# Shaping a minibinder against a bacterial phosphoesterase

The target is a bacterial phosphoesterase, possibly one domain of a larger protein.

Target sequence: MARHEPLTPRSAPILTVGVLSDTHGHLYPRVLQLLQGVDHIVHAGDVGAPQVLTALRAIAPVTAVRGNCDHEAWAANLPVQAEVEVGGVRIVVAHVAPRAGAGDDETPVVLVSGHSHLAAVEQRGGTLALNPGSAGPRRFGRPRTIARLEIRMPAADGPPEKPRTTAEIVPAEE

Starting minibinder: QDEYADYSREDFIIIIEVLLNGFSEKYKDSRRFRRLRRRAERVIRDGTREEAKEVALEMMDLLDELMSQ

Co-folded model of the target and the binder:
């Protein structure tokens, strides 16, 4: 089997998105360590301080939304809902009740929410619903978490396929 | 109220290292950033918890300002 010159497509790439929420102004080093190497970061609101976004932007590009506690002037430019496309997947984020409209079977959708501090991953047909839990101060009995979203793109020289998404809740305890 | 009261020296060092890794190339031509980076490198080596906290906070403030330009 002859290989093409260096322009031969590589194996299907995997893109990773770090997903977190409800930091409430705190920058826990374990959270930052778990985010190292991701291709994009999504913050689902209640950021709490601009320094949180500064630190996250040191790691990867950030899509962030305003939570119900983000009232100060620095947060005025945070949208209530945002959308980013990563690896052919639409990621739609809002602190409460993100809206993507009716999805089509051609474009996978991930809906990201925060607010409840309750981590969850749920497949709803062609839509993956994701709450990363809280990356901020712990309440009694609740662990600090983030989520890691993997997007597996189809091979460039293979049959046309949709990207596949999987998500994992990741404990961010010391 | 100190939102960082339970952060150790090592916690602040991790924050500083994340910021340096992410922004040193981008802001290598900023005199203010270079000065703070040298201070950060000294603090990583020999600094107290309080010095590491100061550098981490100053670096985040400076980077926020630089990104706003």
């Amino acid at each position: 089997m002859a290989r093409h010159e260096p322009l031969t497509p590589r194996s299907a790439p995997i893109l990773t998105v770090g997903v977190l929420s409800d930091t409430h102004g705190h920058l826990y080093p374990r959270v930052l360590q778990l985010l190292q190497g991701v291709d994009h970061i999504v913050h689902a609101g209640d950021v709490g301080a601009p320094q949180v976004l500064t630190a996250l932007r040191a790691i990867a590009p950030v899509t962030a939304v305003r939570g119900n506690c983000d009232h100060e002037a620095w947060a005025a430019n945070l949208p209530v809902q945002a959308e980013v496309e990563v690896g052919g997947v639409r990621i739609v984020v809002a602190h409460v009740a993100p809206r993507a409209g009716a999805g089509d079977d051609e474009t996978p959708v991930v809906l990201v929410s925060g607010h409840s501090h309750l981590a969850a991953v749920e497949q709803r047909g062609g839509t993956l619903a994701l709450n990363p839990g809280s990356a901020g101060p712990r309440r009694f009995g609740r662990p600090r978490t983030i989520a890691r979203l993997e997007i597996r793109m189809p091979a460039a020289d293979g049959p046309p396929e949709k990207p596949r998404t999987t998500a994992e809740i990741v404990p961010a305890e010391e | 109220q100190d939102e960082y009261a339970d952060y150790s020296r090592e916690d602040f060092i991790i924050i500083i290292e994340v910021l340096l890794n992410g922004f040193s190339e981008k802001y290598k031509d900023s005199r203010r950033f270079r000065r703070l980076r040298r201070r950060a490198e000294r603090v990583i080596r020999d600094g107290t918890r309080e010095e590491a906290k100061e550098v981490a906070l100053e670096m985040m403030d400076l980077l926020d300002e630089l990104m706003s330009q």

Every structure and binding outcome described here comes from computational prediction, and none has been measured.

## The binder's opening loop and first helix

The parent sequence, meaning the best design so far, is initially the starting minibinder. Its Y7 lies against target L27 and hydrogen-bonds to the backbone of L27 and Y28, while its N21 grazes target Q36. What happens with Y7W and N21S together?

Result: The variant is predicted to bind far worse, and no reliable binding arrangement emerges. Tryptophan is bulkier than tyrosine and lacks its hydroxyl, so it may not fit against this target loop, though N21S could also contribute.

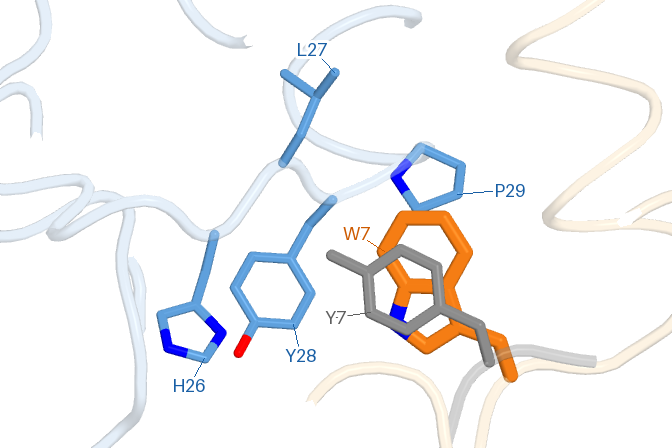
Y7W is shown near target H26, L27, Y28 and P29, with the old side chain in gray, the new one in orange and target residues in blue. Throughout, dashed lines are the polar contacts of just the one model drawn; the description keeps to bonds found in a majority of the models.

Binder D11 rests on target P29, close to the like charge of target E174. How does the uncharged, hydrophobic replacement D11I fare?

Result: Predicted binding is greatly reduced, and the binder can no longer be placed with confidence. Removing a repulsion might have seemed helpful, and the contacts do not explain the loss. Perhaps this site needs a small polar side chain.

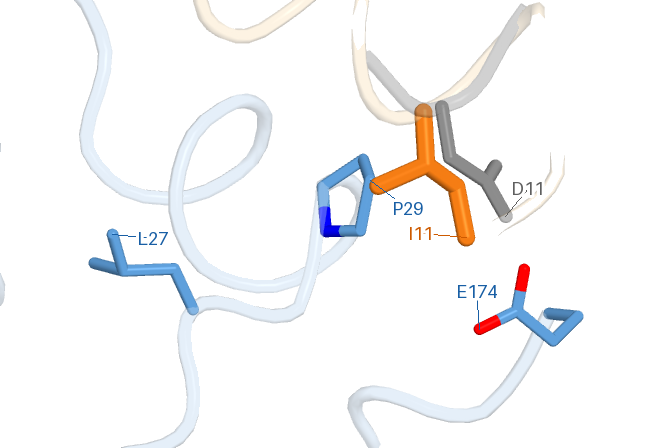
D11I, overlaid on the parent's pose, is shown with target L27, P29 and E174.

Farther along the first helix, binder F23 leans on target R57 and A58. What does F23I do?

Result: The swap is computed to be unfavorable. I23 makes no lasting contact, and binder E3, L19 and M60 lose their links to target H26, A55 and L27, respectively. New contacts from binder K26 to target A58, and from binder L63 to target T54 and A58, do not compensate. A short, branched side chain probably cannot reach the surface that the ring covered.

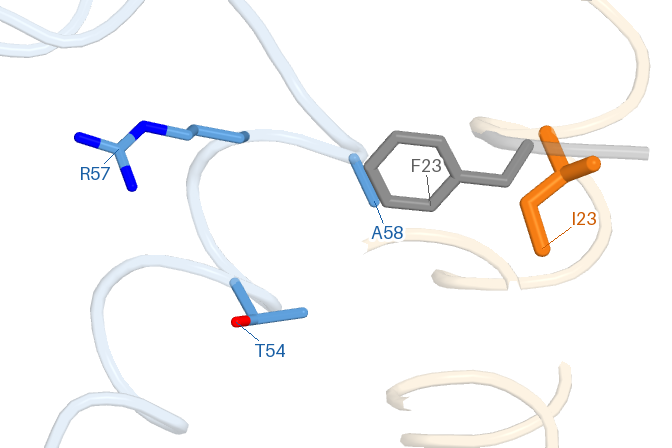
F23I is shown with target T54, R57 and A58.

## The surface around target L27 and T54

Binder M60, on the third helix, touches target L27, Q51 and T54, spanning a loop and a helix. What comes of M60F?

Result: This variant is predicted to bind far better and becomes the parent sequence. F60 touches the same target residues, and binder L63 now meets target T54, although the backbone hydrogen bond between binder E3 and target H26 is lost. A broad, rigid ring likely fills this space more snugly than flexible methionine.

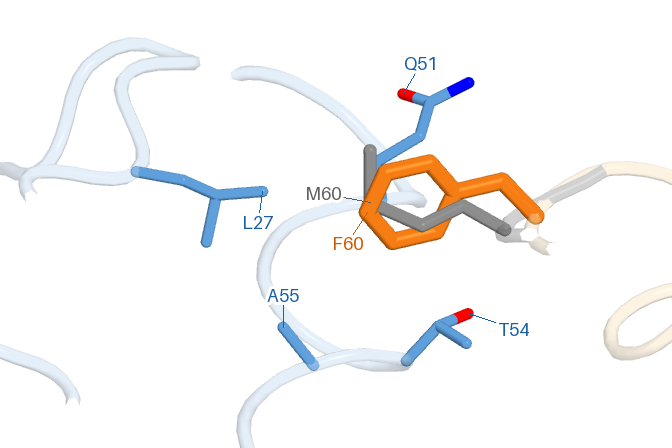
M60F is shown with target L27, Q51, T54 and A55.

Binder I15 brushes target L27 and L32, N21 now has no regular partner, and M67 sits against target T54. How do I15M, N21T and M67L perform together?

Result: By the score, the variant is far inferior, and its position on the target is uncertain. The swaps alter the shape of two hydrophobic side chains and put threonine, a weak helix former, into the first helix. Any of them could be responsible.

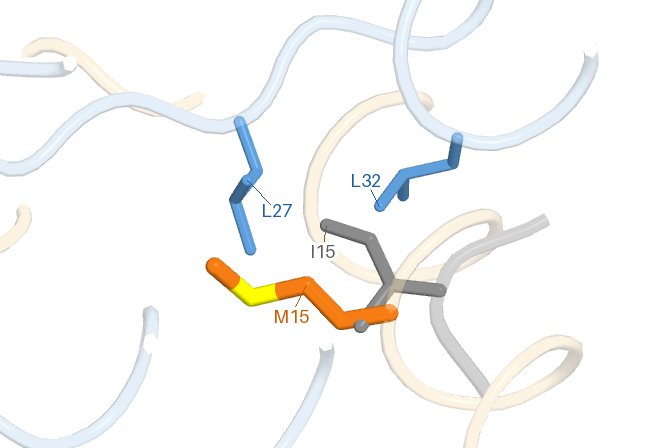
I15M is shown with target L27 and L32.

Binder L63 and M67 both lie against target T54. What follows when both become aromatic, through L63Y and M67F?

Result: Predicted binding is sharply reduced. Y63 touches T54 and extends to target R57, but F67 loses its hold on the target and binder F23 loses R57. The new rings may crowd this edge of the interface, with Y63 displacing F23, although neither swap is tested alone.

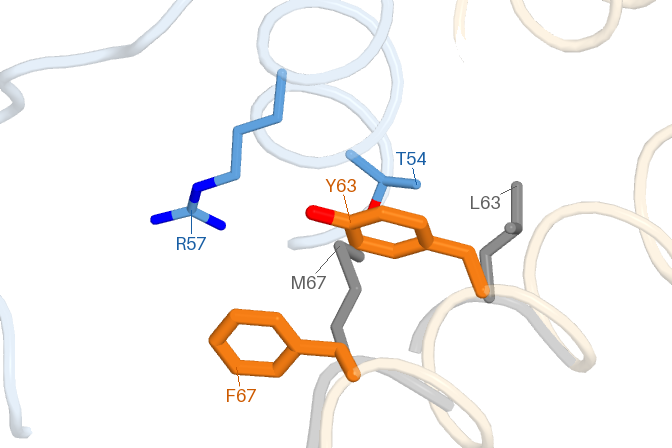
L63Y and M67F are shown with target T54 and R57.

## The rim near target H26 and P50

Binder E3 only skims target G25 and H26, and binder D64 has no consistent contact. What is the effect of E3P with D64Q?

Result: Predicted binding is improved, and both swaps enter the parent sequence. P3 settles against H26, while Q64 reaches target P50 and hydrogen-bonds to target T54. Proline may steady the binder's loop and offer a ring to the histidine, and glutamine has more reach than aspartate. This variant cannot divide the credit between them.

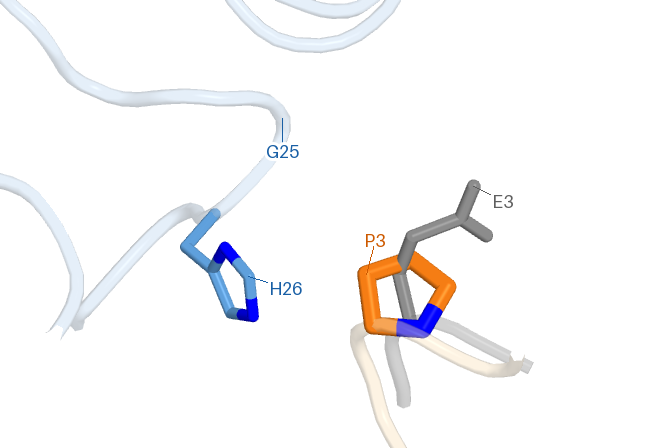
E3P is shown with target G25 and H26.

With binder P3 now resting on target H26, what does the reversal P3E do while Q64 stays?

Result: The variant is predicted to bind worse. E3 makes only glancing contact with H26, and binder Q64 loses target P50. This suggests that proline contributes to the preceding gain, perhaps by helping to seat the binder as a whole.

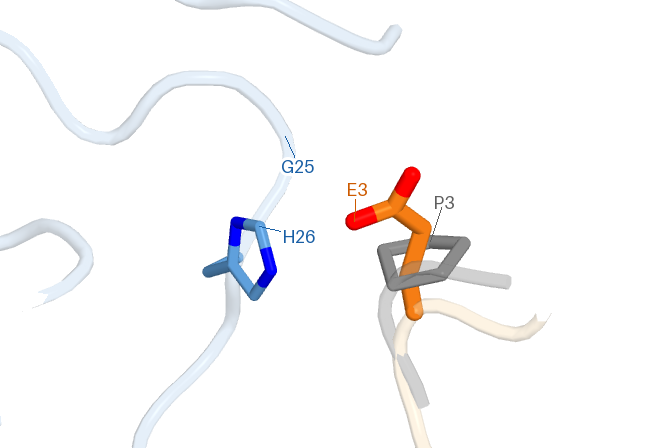
P3E is shown with target G25 and H26.

## The first helix, from target P29 to A58

Binder D11 still touches target P29, and binder L19 lies across target T54 and A55. How does the design respond to D11F and L19I?

Result: The pair is computed to be highly unfavorable, leaving no dependable model of the complex. As with D11I, a hydrophobic residue at position 11 accompanies a large loss. Here, though, the altered branching at position 19 may also disturb the fit.

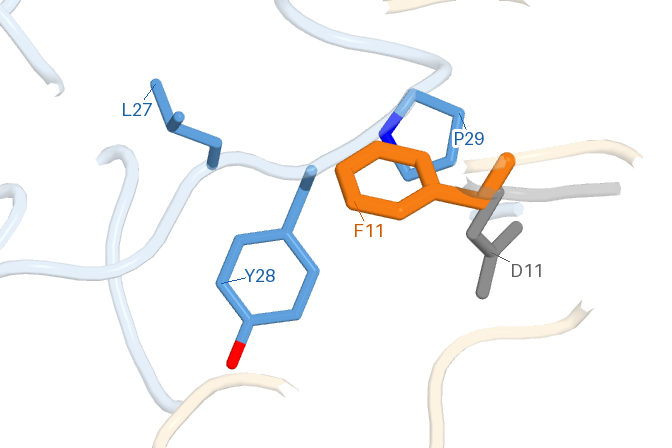
D11F is shown with target L27, Y28 and P29.

Binder F23 contacts target R57 and A58, whereas D46, in a binder loop, makes no regular contact. What do F23Y and D46E bring?

Result: Predicted binding is essentially unchanged, so the parent sequence stays. Y23 hydrogen-bonds to the backbone of target T54 and lies against T54 and A58, giving up R57. E46 remains unengaged. The new bond may simply offset the lost contact.

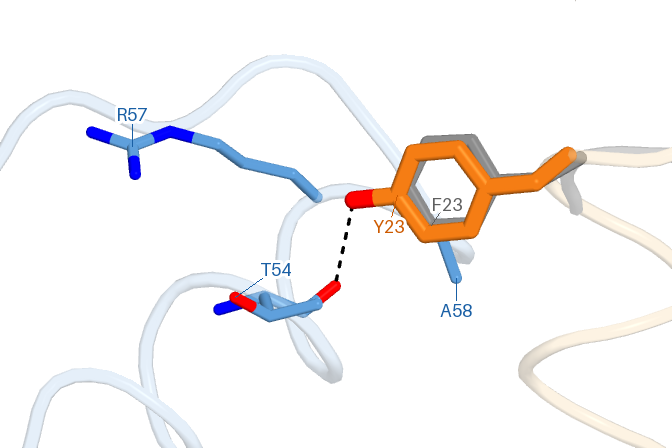
F23Y is shown with target T54, R57 and A58.

## The opening loop and its neighbors

Binder Y4 lightly touches target G25, L27 and Q51, and binder F60 covers target L27, Q51, T54 and A55. What if both shrink, through Y4A and F60V?

Result: The variant is predicted to bind much worse. A4 loses contact, and V60 keeps only Q51 and T54. Binder L19 and L63 also part from T54, although Q64 now rests against it. Valine seems too short to bridge across to L27, and losing the Y4 ring may add to the cost.

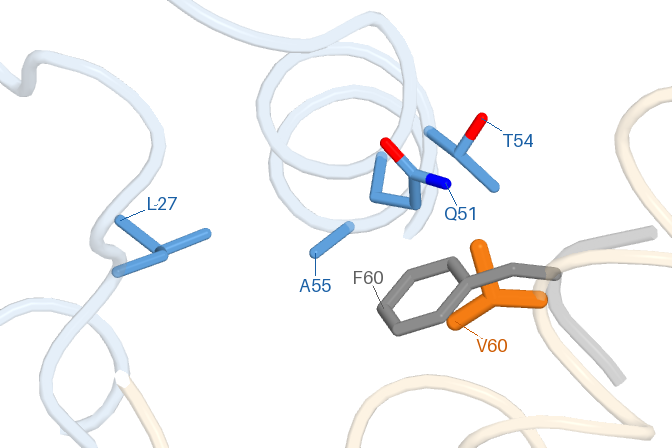
F60V is shown with target L27, Q51, T54 and A55.

Binder P3 sits against target H26, while binder S30 and R31, at the start of the second helix, have no steady partners. How does P3E fare alongside S30N and R31K?

Result: The variant is about level with the parent sequence by the score and is not adopted. E3 just grazes target G25 and H26, and N30 and K31 stay off the interface. The contacts do not explain why P3E costs something alone but not here, so proline's advantage carries some doubt.

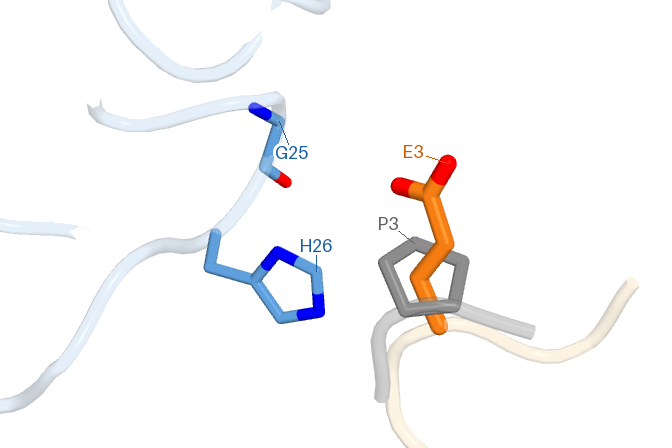
P3E is shown with target G25 and H26.

Binder Y7 lies on target L27 and hydrogen-bonds to its backbone, and binder F23 meets target R57 and A58. What is the outcome of Y7W with F23L?

Result: Predicted binding is heavily reduced, with no trustworthy placement of the binder. Both variants carrying W7 lose a defined pose, which casts suspicion on tryptophan. Yet F23L removes a ring whose replacement by isoleucine was already unfavorable, so both swaps may matter.

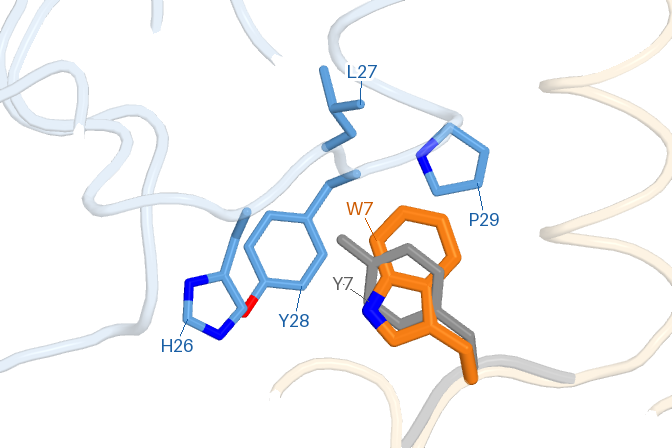
Y7W, overlaid on the parent's pose, is shown with target H26, L27, Y28 and P29.

Y7F removes only the hydroxyl from the binder residue that bonds to target L27. What happens when it is paired with L63H, at a binder position touching target T54?

Result: This combination is computed to be very unfavorable. F7 still lies on L27 without the hydrogen bond, and H63 still meets T54. Binder P3 loses target H26, and binder F23 loses target R57 and A58, while binder M67 picks up R57. The hydroxyl may help align the binder, but the more polar ring at position 63 could also cause the shift.

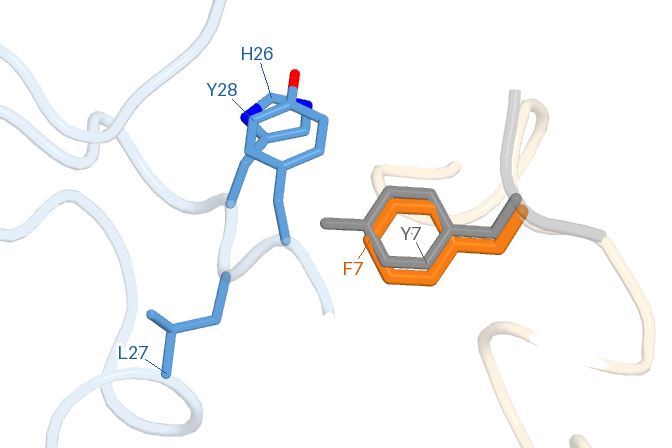
Y7F is shown with target H26, L27 and Y28.

## The helical faces from target L32 to I59

Binder V18 nestles against target L32 and I59, binder L19 against target T54 and A55, and binder Y4 skims target G25, L27 and Q51. What do Y4I, V18L and L19A do together?

Result: The variant is predicted to bind far worse and has no well-defined place on the target. Enlarging position 18 while trimming position 19 may spoil a close hydrophobic fit, but the effect of Y4I cannot be separated out.

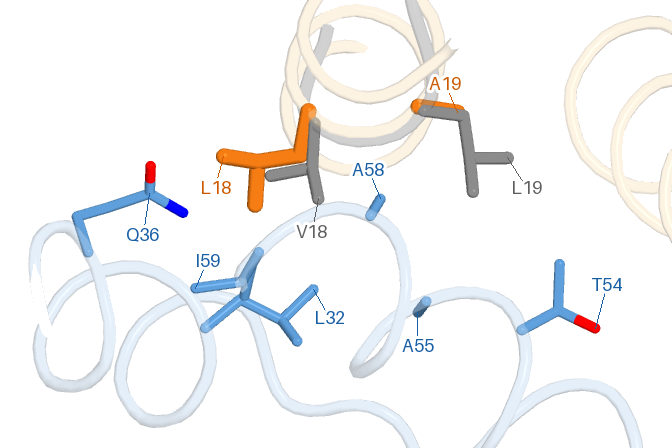
V18L and L19A, overlaid on the parent's pose, are shown with target L32, Q36, T54, A55, A58 and I59.

Binder F23 remains against target R57 and A58 in the parent sequence. What does F23Y do by itself?

Result: Predicted binding stays about the same, and the swap is not kept. Y23 again bonds to the backbone of target T54 and touches T54 and A58. Either ring appears to suit this site, and an added hydrogen bond need not bring a gain.

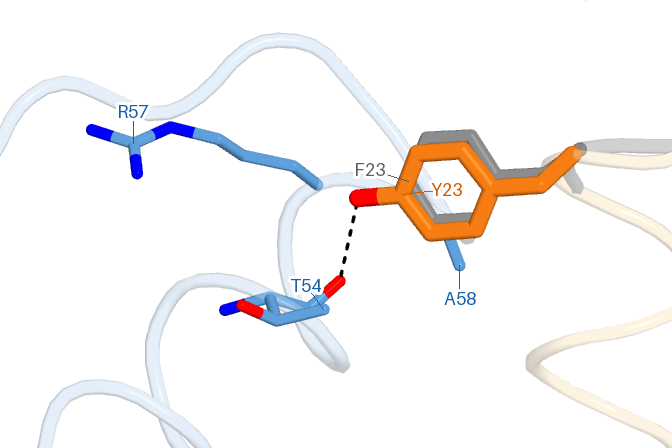
F23Y is shown with target T54, R57 and A58.

Binder I14 touches target P29, and binder F60 spans target L27, Q51, T54 and A55. How do I14V and F60V fare?

Result: The variant is markedly inferior by the score. V14 keeps P29 and adds target Q33, but V60 again loses L27 and A55. Binder P3 leaves target H26, and Q64 rests on target T54 in place of L63. Although F60V is never tested alone, the repeated pattern points to the missing ring.

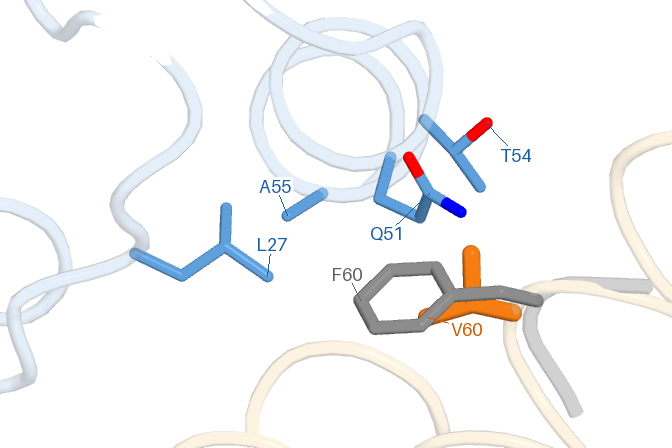
F60V is shown with target L27, Q51, T54 and A55.

Binder E17 and A56, on the first and third helices, make no sustained target contact, while F23 touches target R57 and A58. What comes of E17R, F23Y and A56L?

Result: This variant is predicted to bind better, and all three swaps are carried forward. Y23 repeats its contacts with target T54 and A58, including the backbone hydrogen bond. Binder I15 gains target L32, and binder Q64 loses its hydrogen bond to T54. Since F23Y alone is neutral, the gain probably involves E17R, A56L or their combination with it. Neither R17 nor L56 holds the target, so they may act indirectly through charge or the binder's internal packing.

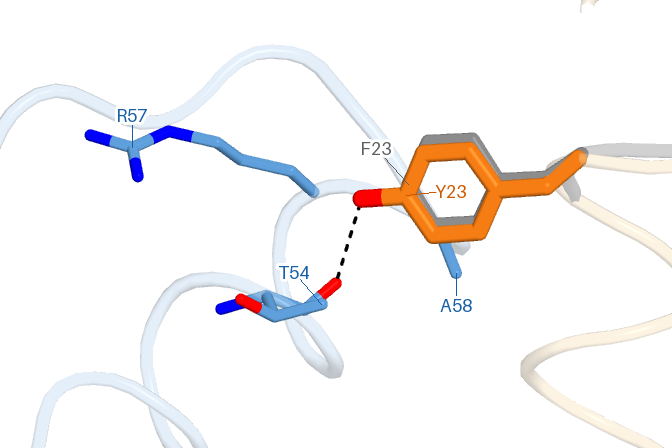
F23Y is shown with target T54, R57 and A58.

## What this target wants from a binder

That last variant is the best overall. It carries E3P, E17R, F23Y, A56L, M60F and D64Q, has a confidently modelled interface, and is predicted to bind far better than the starting minibinder.

Final sequence: QDPYADYSREDFIIIIRVLLNGYSEKYKDSRRFRRLRRRAERVIRDGTREEAKEVLLEMFDLLQELMSQ

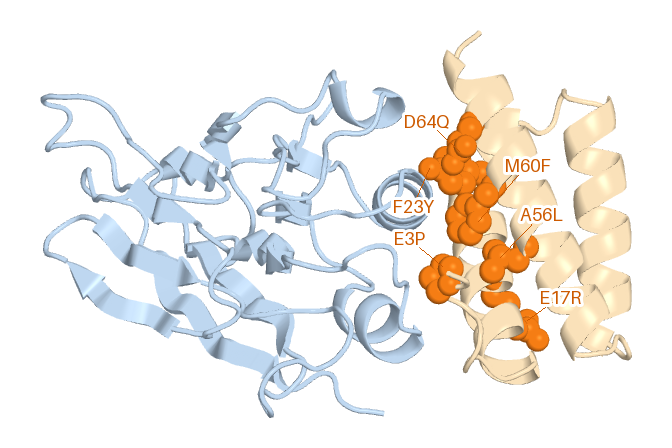
The whole final complex is shown with the target in pale blue, the binder in pale orange and side chains that differ from the start as orange spheres.

The predictions most clearly favor phenylalanine at binder position 60, bridging target L27, Q51 and T54. They also favor an aromatic ring, phenylalanine or tyrosine, at position 23 beside target A58, and a small acidic residue, aspartate, at position 11 beside target P29. On weaker evidence, they support tyrosine at position 7 to bond with the backbone of target L27 and proline at position 3 against target H26.

Around these, the favored design has aliphatic side chains: I14 at target P29, I15 and V18 at target L32, V18 also at I59, and L19, L63 and M67 around target T54. Binder Q64 reaches target P50. These positions change only in combinations, so their individual needs are less certain, as are the roles of binder R17 and L56.

The predictions argue directly against isoleucine at binder positions 11 and 23. Combined swaps also suggest avoiding valine at 60, tryptophan or phenylalanine at 7, and rings at 11, 63 or 67.